Engineer: The target is a thioesterase domain-containing protein from Alphaproteobacteria.

Target sequence: MSENTPSKPQLVTEGAFANWSTWGNGSDPFETLTGPFYMKPLPEGGYICAFMPEERHCNGMGNIHGGCLMTFADFALFAHCHDYMNEQPCVTMQFESQFVGGAKAGLLIESTAEIVRATRTMLFVRGVLSQVSKPVLAYSAILKRIGM

Starting minibinder: GRDALQAAKDKVKEAAEDARKSKNPDLQVIVFEFFHFAKRSKDLKKLAKAAKKMLKEIEKEKKKLKGKDREDAERAERVFDEVIKILEKEEKQ

A model of the two together, with the target as the first chain:
Amino acid sequence: MSENTPSKPQLVTEGAFANWSTWGNGSDPFETLTGPFYMKPLPEGGYICAFMPEERHCNGMGNIHGGCLMTFADFALFAHCHDYMNEQPCVTMQFESQFVGGAKAGLLIESTAEIVRATRTMLFVRGVLSQVSKPVLAYSAILKRIGM
Amino acid sequence: GRDALQAAKDKVKEAAEDARKSKNPDLQVIVFEFFHFAKRSKDLKKLAKAAKKMLKEIEKEKKKLKGKDREDAERAERVFDEVIKILEKEEKQ
């Protein structure tokens, strides 16, 4: 069961993602190792999510590693749902994905998602990772709010 | 109004698709962020203000660049200039 802590992501101060936020600055050990992955709120609501893949994110065939893509999707799931969590902890109850295309280092990968349904205790989410507008990974997931 | 807002959004989409092919990471992120802001915007004045801010960021980045990266930035500047003109013309209506 995958879980991103609801702790506040830290503001990025340098580089291409300056003024975006991340948990990959040490506060999330796995995202620090595999990312960083970035999010930024939009004024009209919602979050945009992206990262810049590097050679260290590649598999042995020169494409972005599938595990990296799945880790980014899990990050994006929590970022896209941020406003629906009401600061309550959530866990990933179900996650599935289909690898629909390859991705390369040096070109930004983004996540887009829709919340298909929000109930009192669950969020049903579908999303897509893309690079240069071409789909790379389709995903769906269920987040569950953890009761006291 | 609504047709003009959509025309500006379409032009921004073209600019974003072009910029995403650049190997310059700062340019990619600048234009990506603006594209998503524009896609959701319903306020021509706010969109025009944001476009001007993004153009200033592109100009700042361009000064650090040479060769193809600079050419990519110059192309992005021209597209953002056009977007701003579209938005400011429609804002007055």

Analyst: Every structure and outcome here is a computed prediction, with no experimental measurement behind it.

Engineer: The first variant changes the binder by Arg20Gln, Lys23Arg, Val29Ala and Glu33Gln. Arg20 pairs with target Glu110, Lys23 grazes a target loop, Val29 rests on target Ala16, Phe17 and Trp20, and Glu33 bonds to target Trp20 and Lys40. True or false: predicted binding stays about the same?

Analyst: False; it is far worse, so the starting design remains the parent sequence. No reliable binding position emerges. Losing two salt bridges and trimming a hydrophobic contact could each contribute.

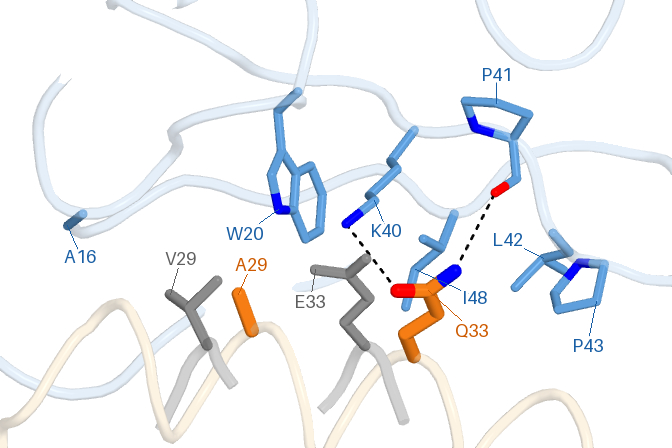
Glu33Gln and Val29Ala near target Ala16, Trp20 and Lys40, with old side chains gray, new ones orange and target residues blue. In every panel, a dashed line is a polar contact in that particular model; the text goes by what most predictions agree on, which may be fewer bonds.

Engineer: Binder Phe32, on helix 2, lies against target Trp20, Ile48, Ala50, Leu108 and Glu110. Assume Phe32Val is introduced. Is binding predicted to drop?

Analyst: No, it's predicted to rise, and Phe32Val enters the parent sequence. Valine touches only target Leu108 and Glu110, while binder Glu33 now settles against target Trp20. The ring may be too bulky for the helix to sit comfortably on these strands.

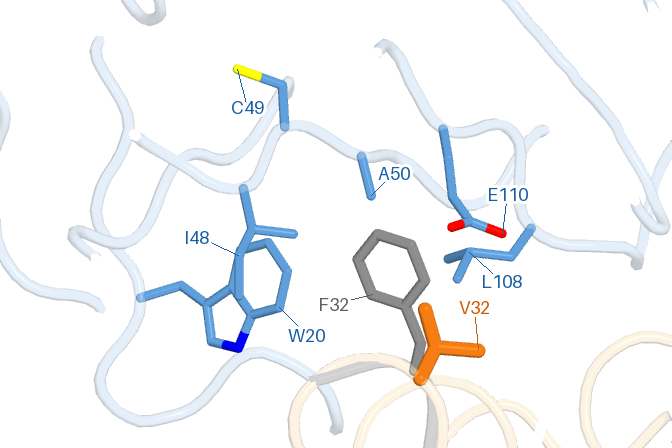
Phe32Val beside target Trp20, Ile48, Leu108 and Glu110.

Engineer: Binder Glu33 hydrogen-bonds to target Trp20 and pairs with target Lys40, and binder His36 hydrogen-bonds to target Glu110. In what direction, if any, would Glu33Met with His36Ile move binding?

Analyst: Downward, in the prediction. Both new side chains touch the target, but neither keeps those polar bonds, and binder Arg20 loses its salt bridge to target Glu110. New contacts from helix 1 to target Val132 and Ser133 apparently don't compensate.

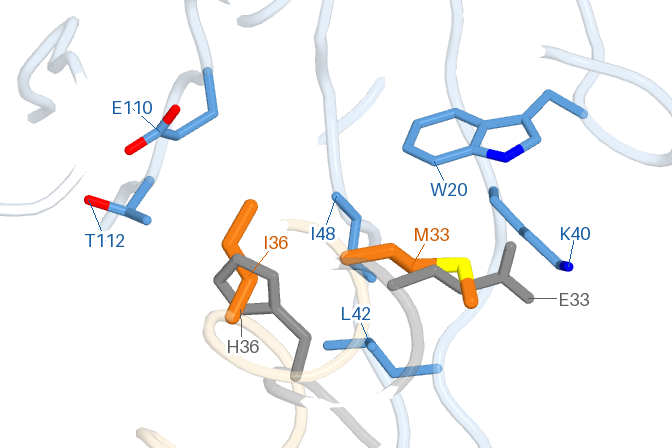
Glu33Met and His36Ile with target Trp20, Lys40, Ile48 and Glu110.

Engineer: Next come Lys21Phe, Gln28Leu, Glu33Asn and Arg40Lys. Binder Lys21 touches target Val132, Gln28 bonds to the target backbone at Gly106 and Leu108, Glu33 holds target Trp20 and Lys40, and Arg40 bonds to target Gly45's backbone. Is this a worse binder than the parent sequence?

Analyst: Yes, it is predicted to bind far worse. The binder shifts: Leu28 moves onto target Ile48, Leu108 and Glu110, Asn33 meets target Leu42 and Pro43, and binder Phe21 and Lys40 find no lasting partner. The lost hydrogen bonds may be what holds the helix in register.

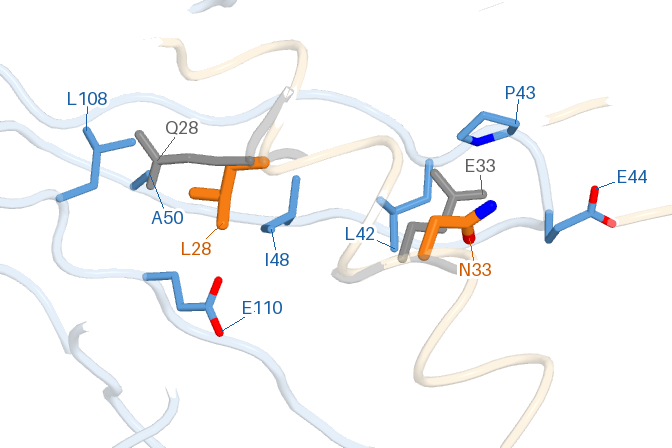
Gln28Leu and Glu33Asn near target Leu42, Pro43 and Leu108, with the parent overlaid on the variant's pose.

Engineer: Take Lys23Phe, Gln28Ser, Glu33Asp and Arg40Tyr. Binder Lys23 has no stable contact, and the other three make the bonds just described. I claim variant and parent sequence bind about equally. True or false?

Analyst: False; predicted binding is worse. Phe23 reaches target Gly106 and Leu107, and Asp33 still pairs with target Lys40. However, Ser28 only brushes target Met52, and Tyr40 simply leans on target Glu44. The hydrogen bonds to the target's backbone and Trp20 are gone, which probably outweighs the added packing.

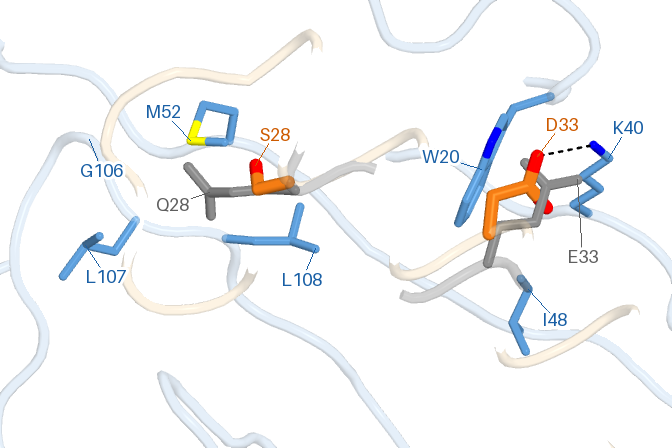
Glu33Asp and Gln28Ser with target Trp20, Lys40, Met52 and Gly106.

Engineer: Binder Lys21 touches target Val132, Val32 touches target Leu108 and Glu110, and binder Gln28 and Glu33 have their usual polar partners. Lys21Ile, Gln28Lys, Val32Ala and Glu33Asp: keep or toss?

Analyst: Toss; predicted binding worsens greatly, and the binder can't be placed with confidence. Lysine can't both donate and accept hydrogen bonds as glutamine does, and alanine may be too small, though neither effect is isolated.

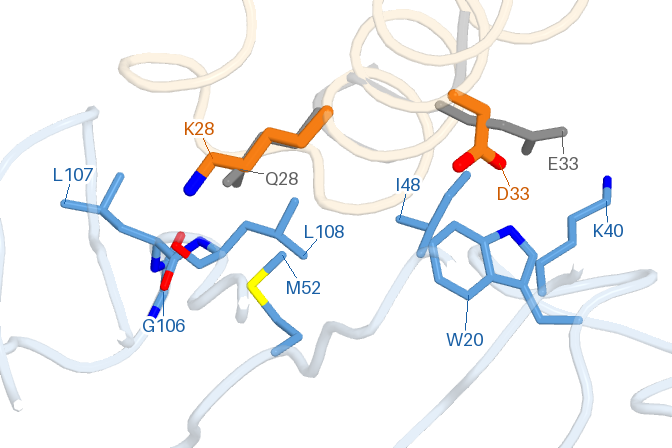
Glu33Asp and Gln28Lys, overlaid on the parent's pose, near target Trp20, Lys40, Gly106 and Leu108.

Engineer: Now Lys21Arg, Lys23Tyr, Gln28Phe and Glu33Ile. Binder Lys23 is free, while the others engage target Val132, the Gly106 loop, and Trp20 and Lys40, respectively. True or false: binding is about equal to the parent sequence's?

Analyst: False; it is predicted to be far worse, with no dependable bound arrangement. Phenylalanine and isoleucine side chains can't reproduce the polar bonds of binder Gln28 and Glu33, a plausible cause.

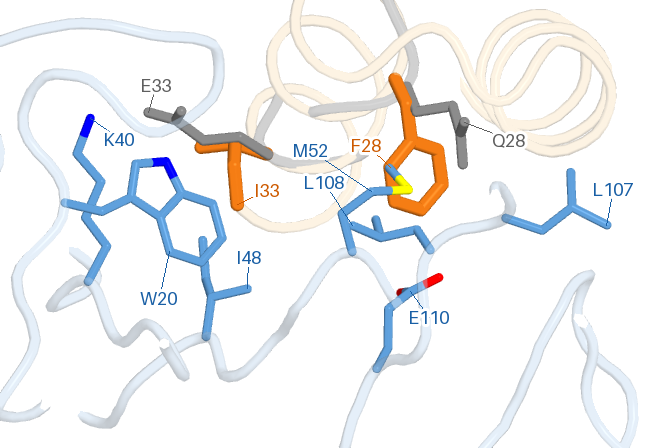
Glu33Ile and Gln28Phe, overlaid on the parent's pose, near target Trp20, Lys40 and Leu108.

Engineer: Binder Arg20 forms a salt bridge with target Glu110 and lies along target Val132. With Arg20His alone, is binding predicted to drop?

Analyst: Yes, it's predicted to drop. Histidine touches target Leu107 and Val132 but loses the salt bridge, and binder Glu33 lets go of target Trp20. A shorter, mostly neutral ring seems a poor substitute for arginine's reach and charge.

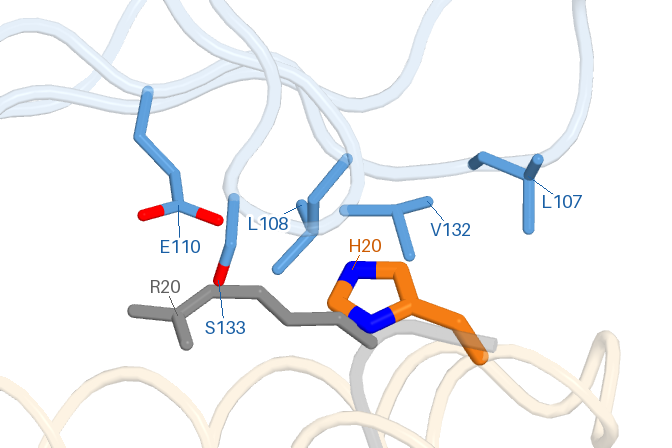
Arg20His beside target Leu107, Glu110 and Val132.

Engineer: Binder Lys46, on helix 3, makes no consistent contact. Which way, if any, would Lys46Arg move binding?

Analyst: Predicted binding stays about put, so the parent sequence keeps lysine. Arginine gains a salt bridge to target Glu44, but a peripheral charge pair may add little in competition with water.

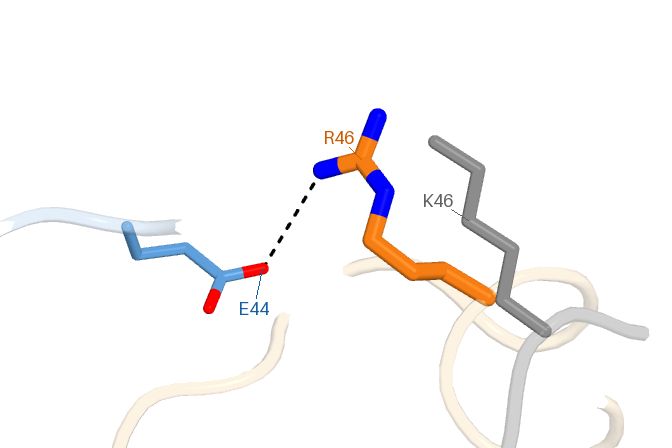
Lys46Arg with target Glu44.

Engineer: Binder Asp26 touches target Ala16, and binder Phe37 touches target Pro43. Is the binder worse after Asp26Ala and Phe37Arg?

Analyst: No, it is predicted to bind better, and both changes join the parent sequence. Ala26 still meets target Ala16, while Arg37 stretches along target Leu42, Pro43 and Glu44, forming a salt bridge with the last. Arginine appears to suit that acidic loop, though removing a charge beside target Ala16 may also help.

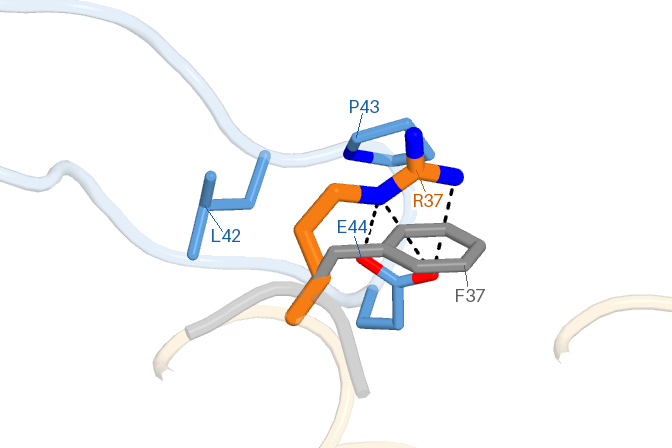
Phe37Arg with target Leu42, Pro43 and Glu44.

Engineer: Binder Glu17 skims target Ser133, Gln28 and Arg40 bond to the target's backbone, and Glu33 pairs with target Lys40. What do Glu17Arg, Gln28Lys, Glu33Arg and Arg40Asn do to binding?

Analyst: They weaken predicted binding sharply, leaving no trustworthy placement. Putting a positive charge opposite target Lys40 is a likely problem, as is replacing both of those backbone-binding side chains.

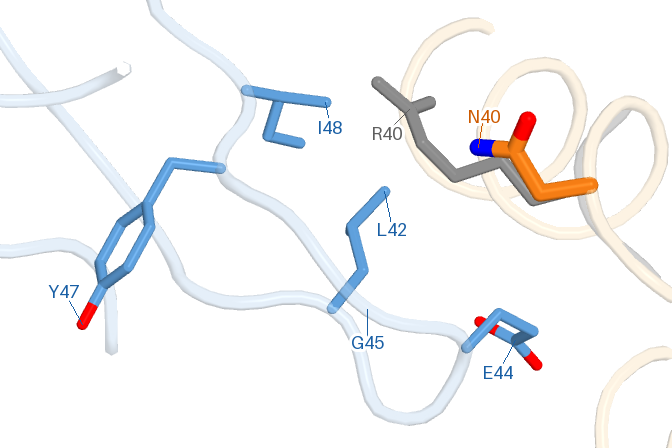
Arg40Asn, overlaid on the parent's pose, near target Leu42, Glu44 and Gly45.

Engineer: Binder Arg20 and Arg37 pair with target Glu110 and Glu44, respectively. Arg20His with Arg37His: keep or toss?

Analyst: Toss; computed binding is far worse. His20 rests on target Leu107 and Val132, and His37 touches target Pro43 and hydrogen-bonds to target Glu44. Both salt bridges disappear, which probably explains much of the decline.

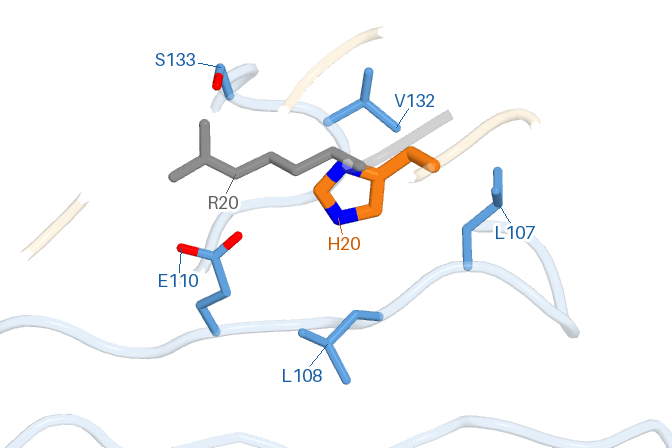
Arg20His among target Leu107, Glu110, Val132 and Ser133.

Engineer: Glu33Met now comes alone, replacing the binder glutamate that bonds to target Trp20 and Lys40 and touches target Ile48. The claim is that binding stays about equal. True or false?

Analyst: False; the variant is predicted to bind worse. Methionine lies against target Trp20, Lys40 and Leu42 without the hydrogen bond or salt bridge. Its packing alone seems insufficient here.

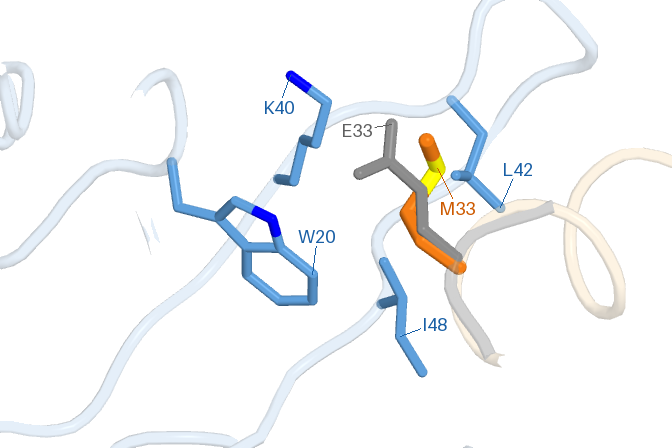
Glu33Met with target Trp20, Lys40, Leu42 and Ile48.

Engineer: Suppose Lys13Glu, Ala16Val, Glu33Tyr and Glu91Ile are introduced. Of these binder residues, only Glu33 steadily contacts the target, at Trp20, Lys40 and Ile48. Is binding predicted to drop?

Analyst: No, it's predicted to rise, and all four pass into the parent sequence. Tyr33 covers target Trp20, Lys40, Leu42 and Ile48 and hydrogen-bonds to target Pro41's backbone. Binder Val16 reaches target Val132, while binder Arg20 trades its salt bridge for a bond to that valine's backbone. Binder Glu13 and Ile91 make no lasting contact. Tyrosine's mix of broad packing and a polar tip is an attractive explanation, but the credit can't be divided.

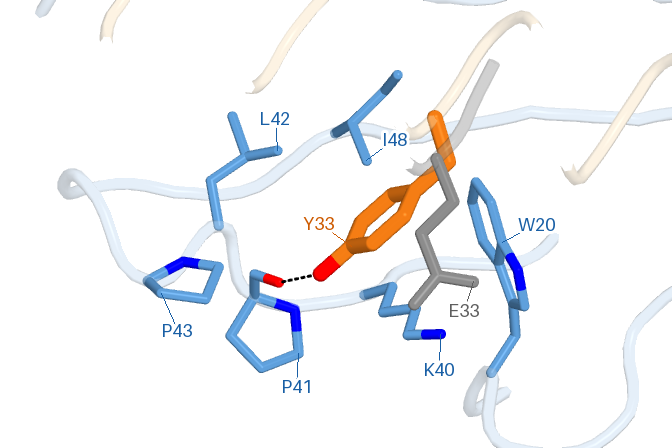
Glu33Tyr with target Trp20, Lys40, Pro41, Leu42 and Ile48.

Engineer: Binder Lys23 just grazes target Gly106 and Leu107, and binder Lys46 has no regular partner. In what direction would Lys23Arg with Lys46Arg move binding?

Analyst: Neither; predicted binding is about level, and the parent sequence stands. Arg23 hydrogen-bonds to target Ala105's backbone, while binder Arg46 stays free. A bond from a flexible loop may barely repay the cost of holding it still.

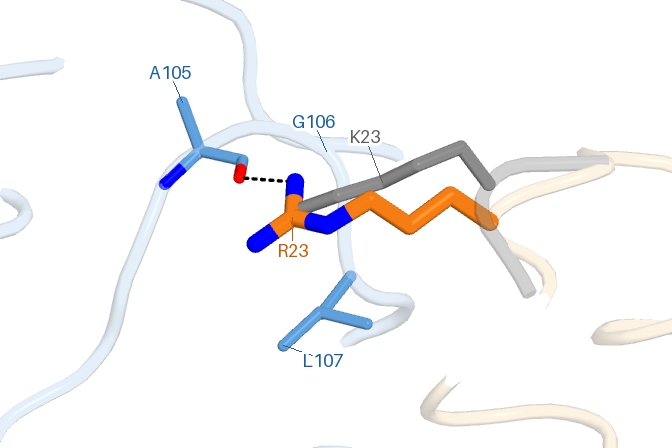
Lys23Arg near target Ala105, Gly106 and Leu107.

Engineer: Binder Arg20 hydrogen-bonds to target Val132 and Ser133, and binder Tyr33 spans target Trp20, Lys40, Leu42 and Ile48 while bonding to target Pro41. Is the binder worse after Arg20Tyr and Tyr33Leu?

Analyst: Yes, predicted binding is worse. Tyr20 finds new hydrogen bonds to target Leu108 and Glu110, but Leu33 touches only target Trp20 and Lys40, and binder Val16, Gln28 and Val32 each lose some packing. Leucine's smaller surface and missing hydroxyl may be responsible, or the new tyrosine may disturb its neighbours.

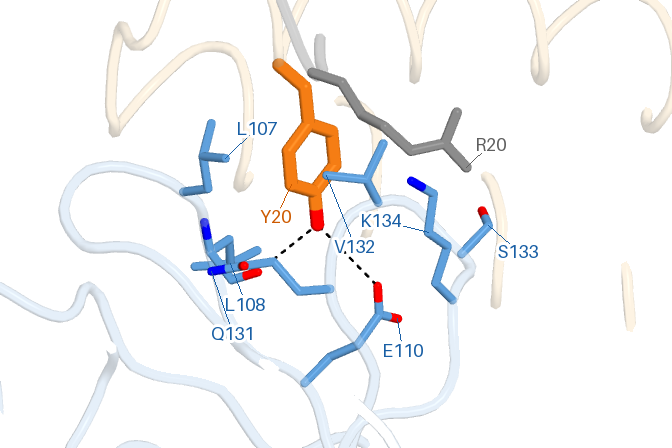
Arg20Tyr with target Leu107, Leu108, Glu110 and Val132.

Engineer: Which design is best overall?

Analyst: The one carrying Lys13Glu, Ala16Val, Asp26Ala, Phe32Val, Glu33Tyr, Phe37Arg and Glu91Ile. It is predicted to bind far better than the start, with a confidently modelled interface.

Final sequence: GRDALQAAKDKVEEAVEDARKSKNPALQVIVVYFFHRAKRSKDLKKLAKAAKKMLKEIEKEKKKLKGKDREDAERAERVFDEVIKILEKEIKQ

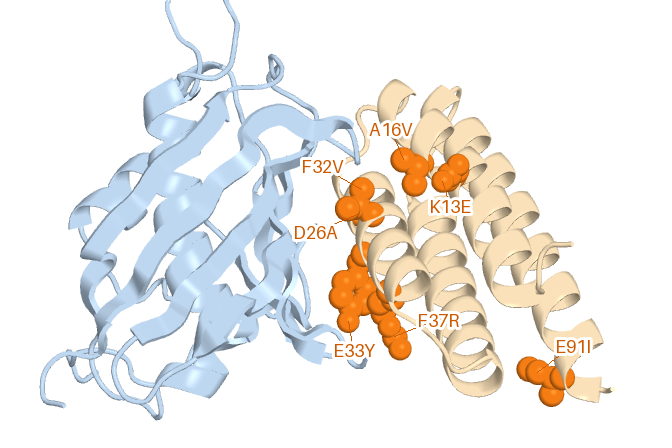
The whole final complex, with the target pale blue, the binder pale orange and changed side chains as orange spheres.

Engineer: What does this target want from a binder?

Analyst: The predictions favor an interface carried by helix 2. Binder position 28 suits a glutamine that bonds to the target backbone at Gly106 and Leu108, although it only ever changes alongside other positions. Valines at 29 and 32 supply compact packing, with valine preferred over phenylalanine at 32. Position 33 does best combining packing with a polar bond, as tyrosine does, and arginines at 37 and 40 line the target's Glu44 loop. On helix 1, binder Val16 and a long, hydrogen-bonding Arg20 hold the region around target Val132.

The predictions disfavor histidine at 20, methionine at 33, and combinations that strip several polar bonds at once. Extra bonds from peripheral positions 23 and 46 bring no clear predicted gain.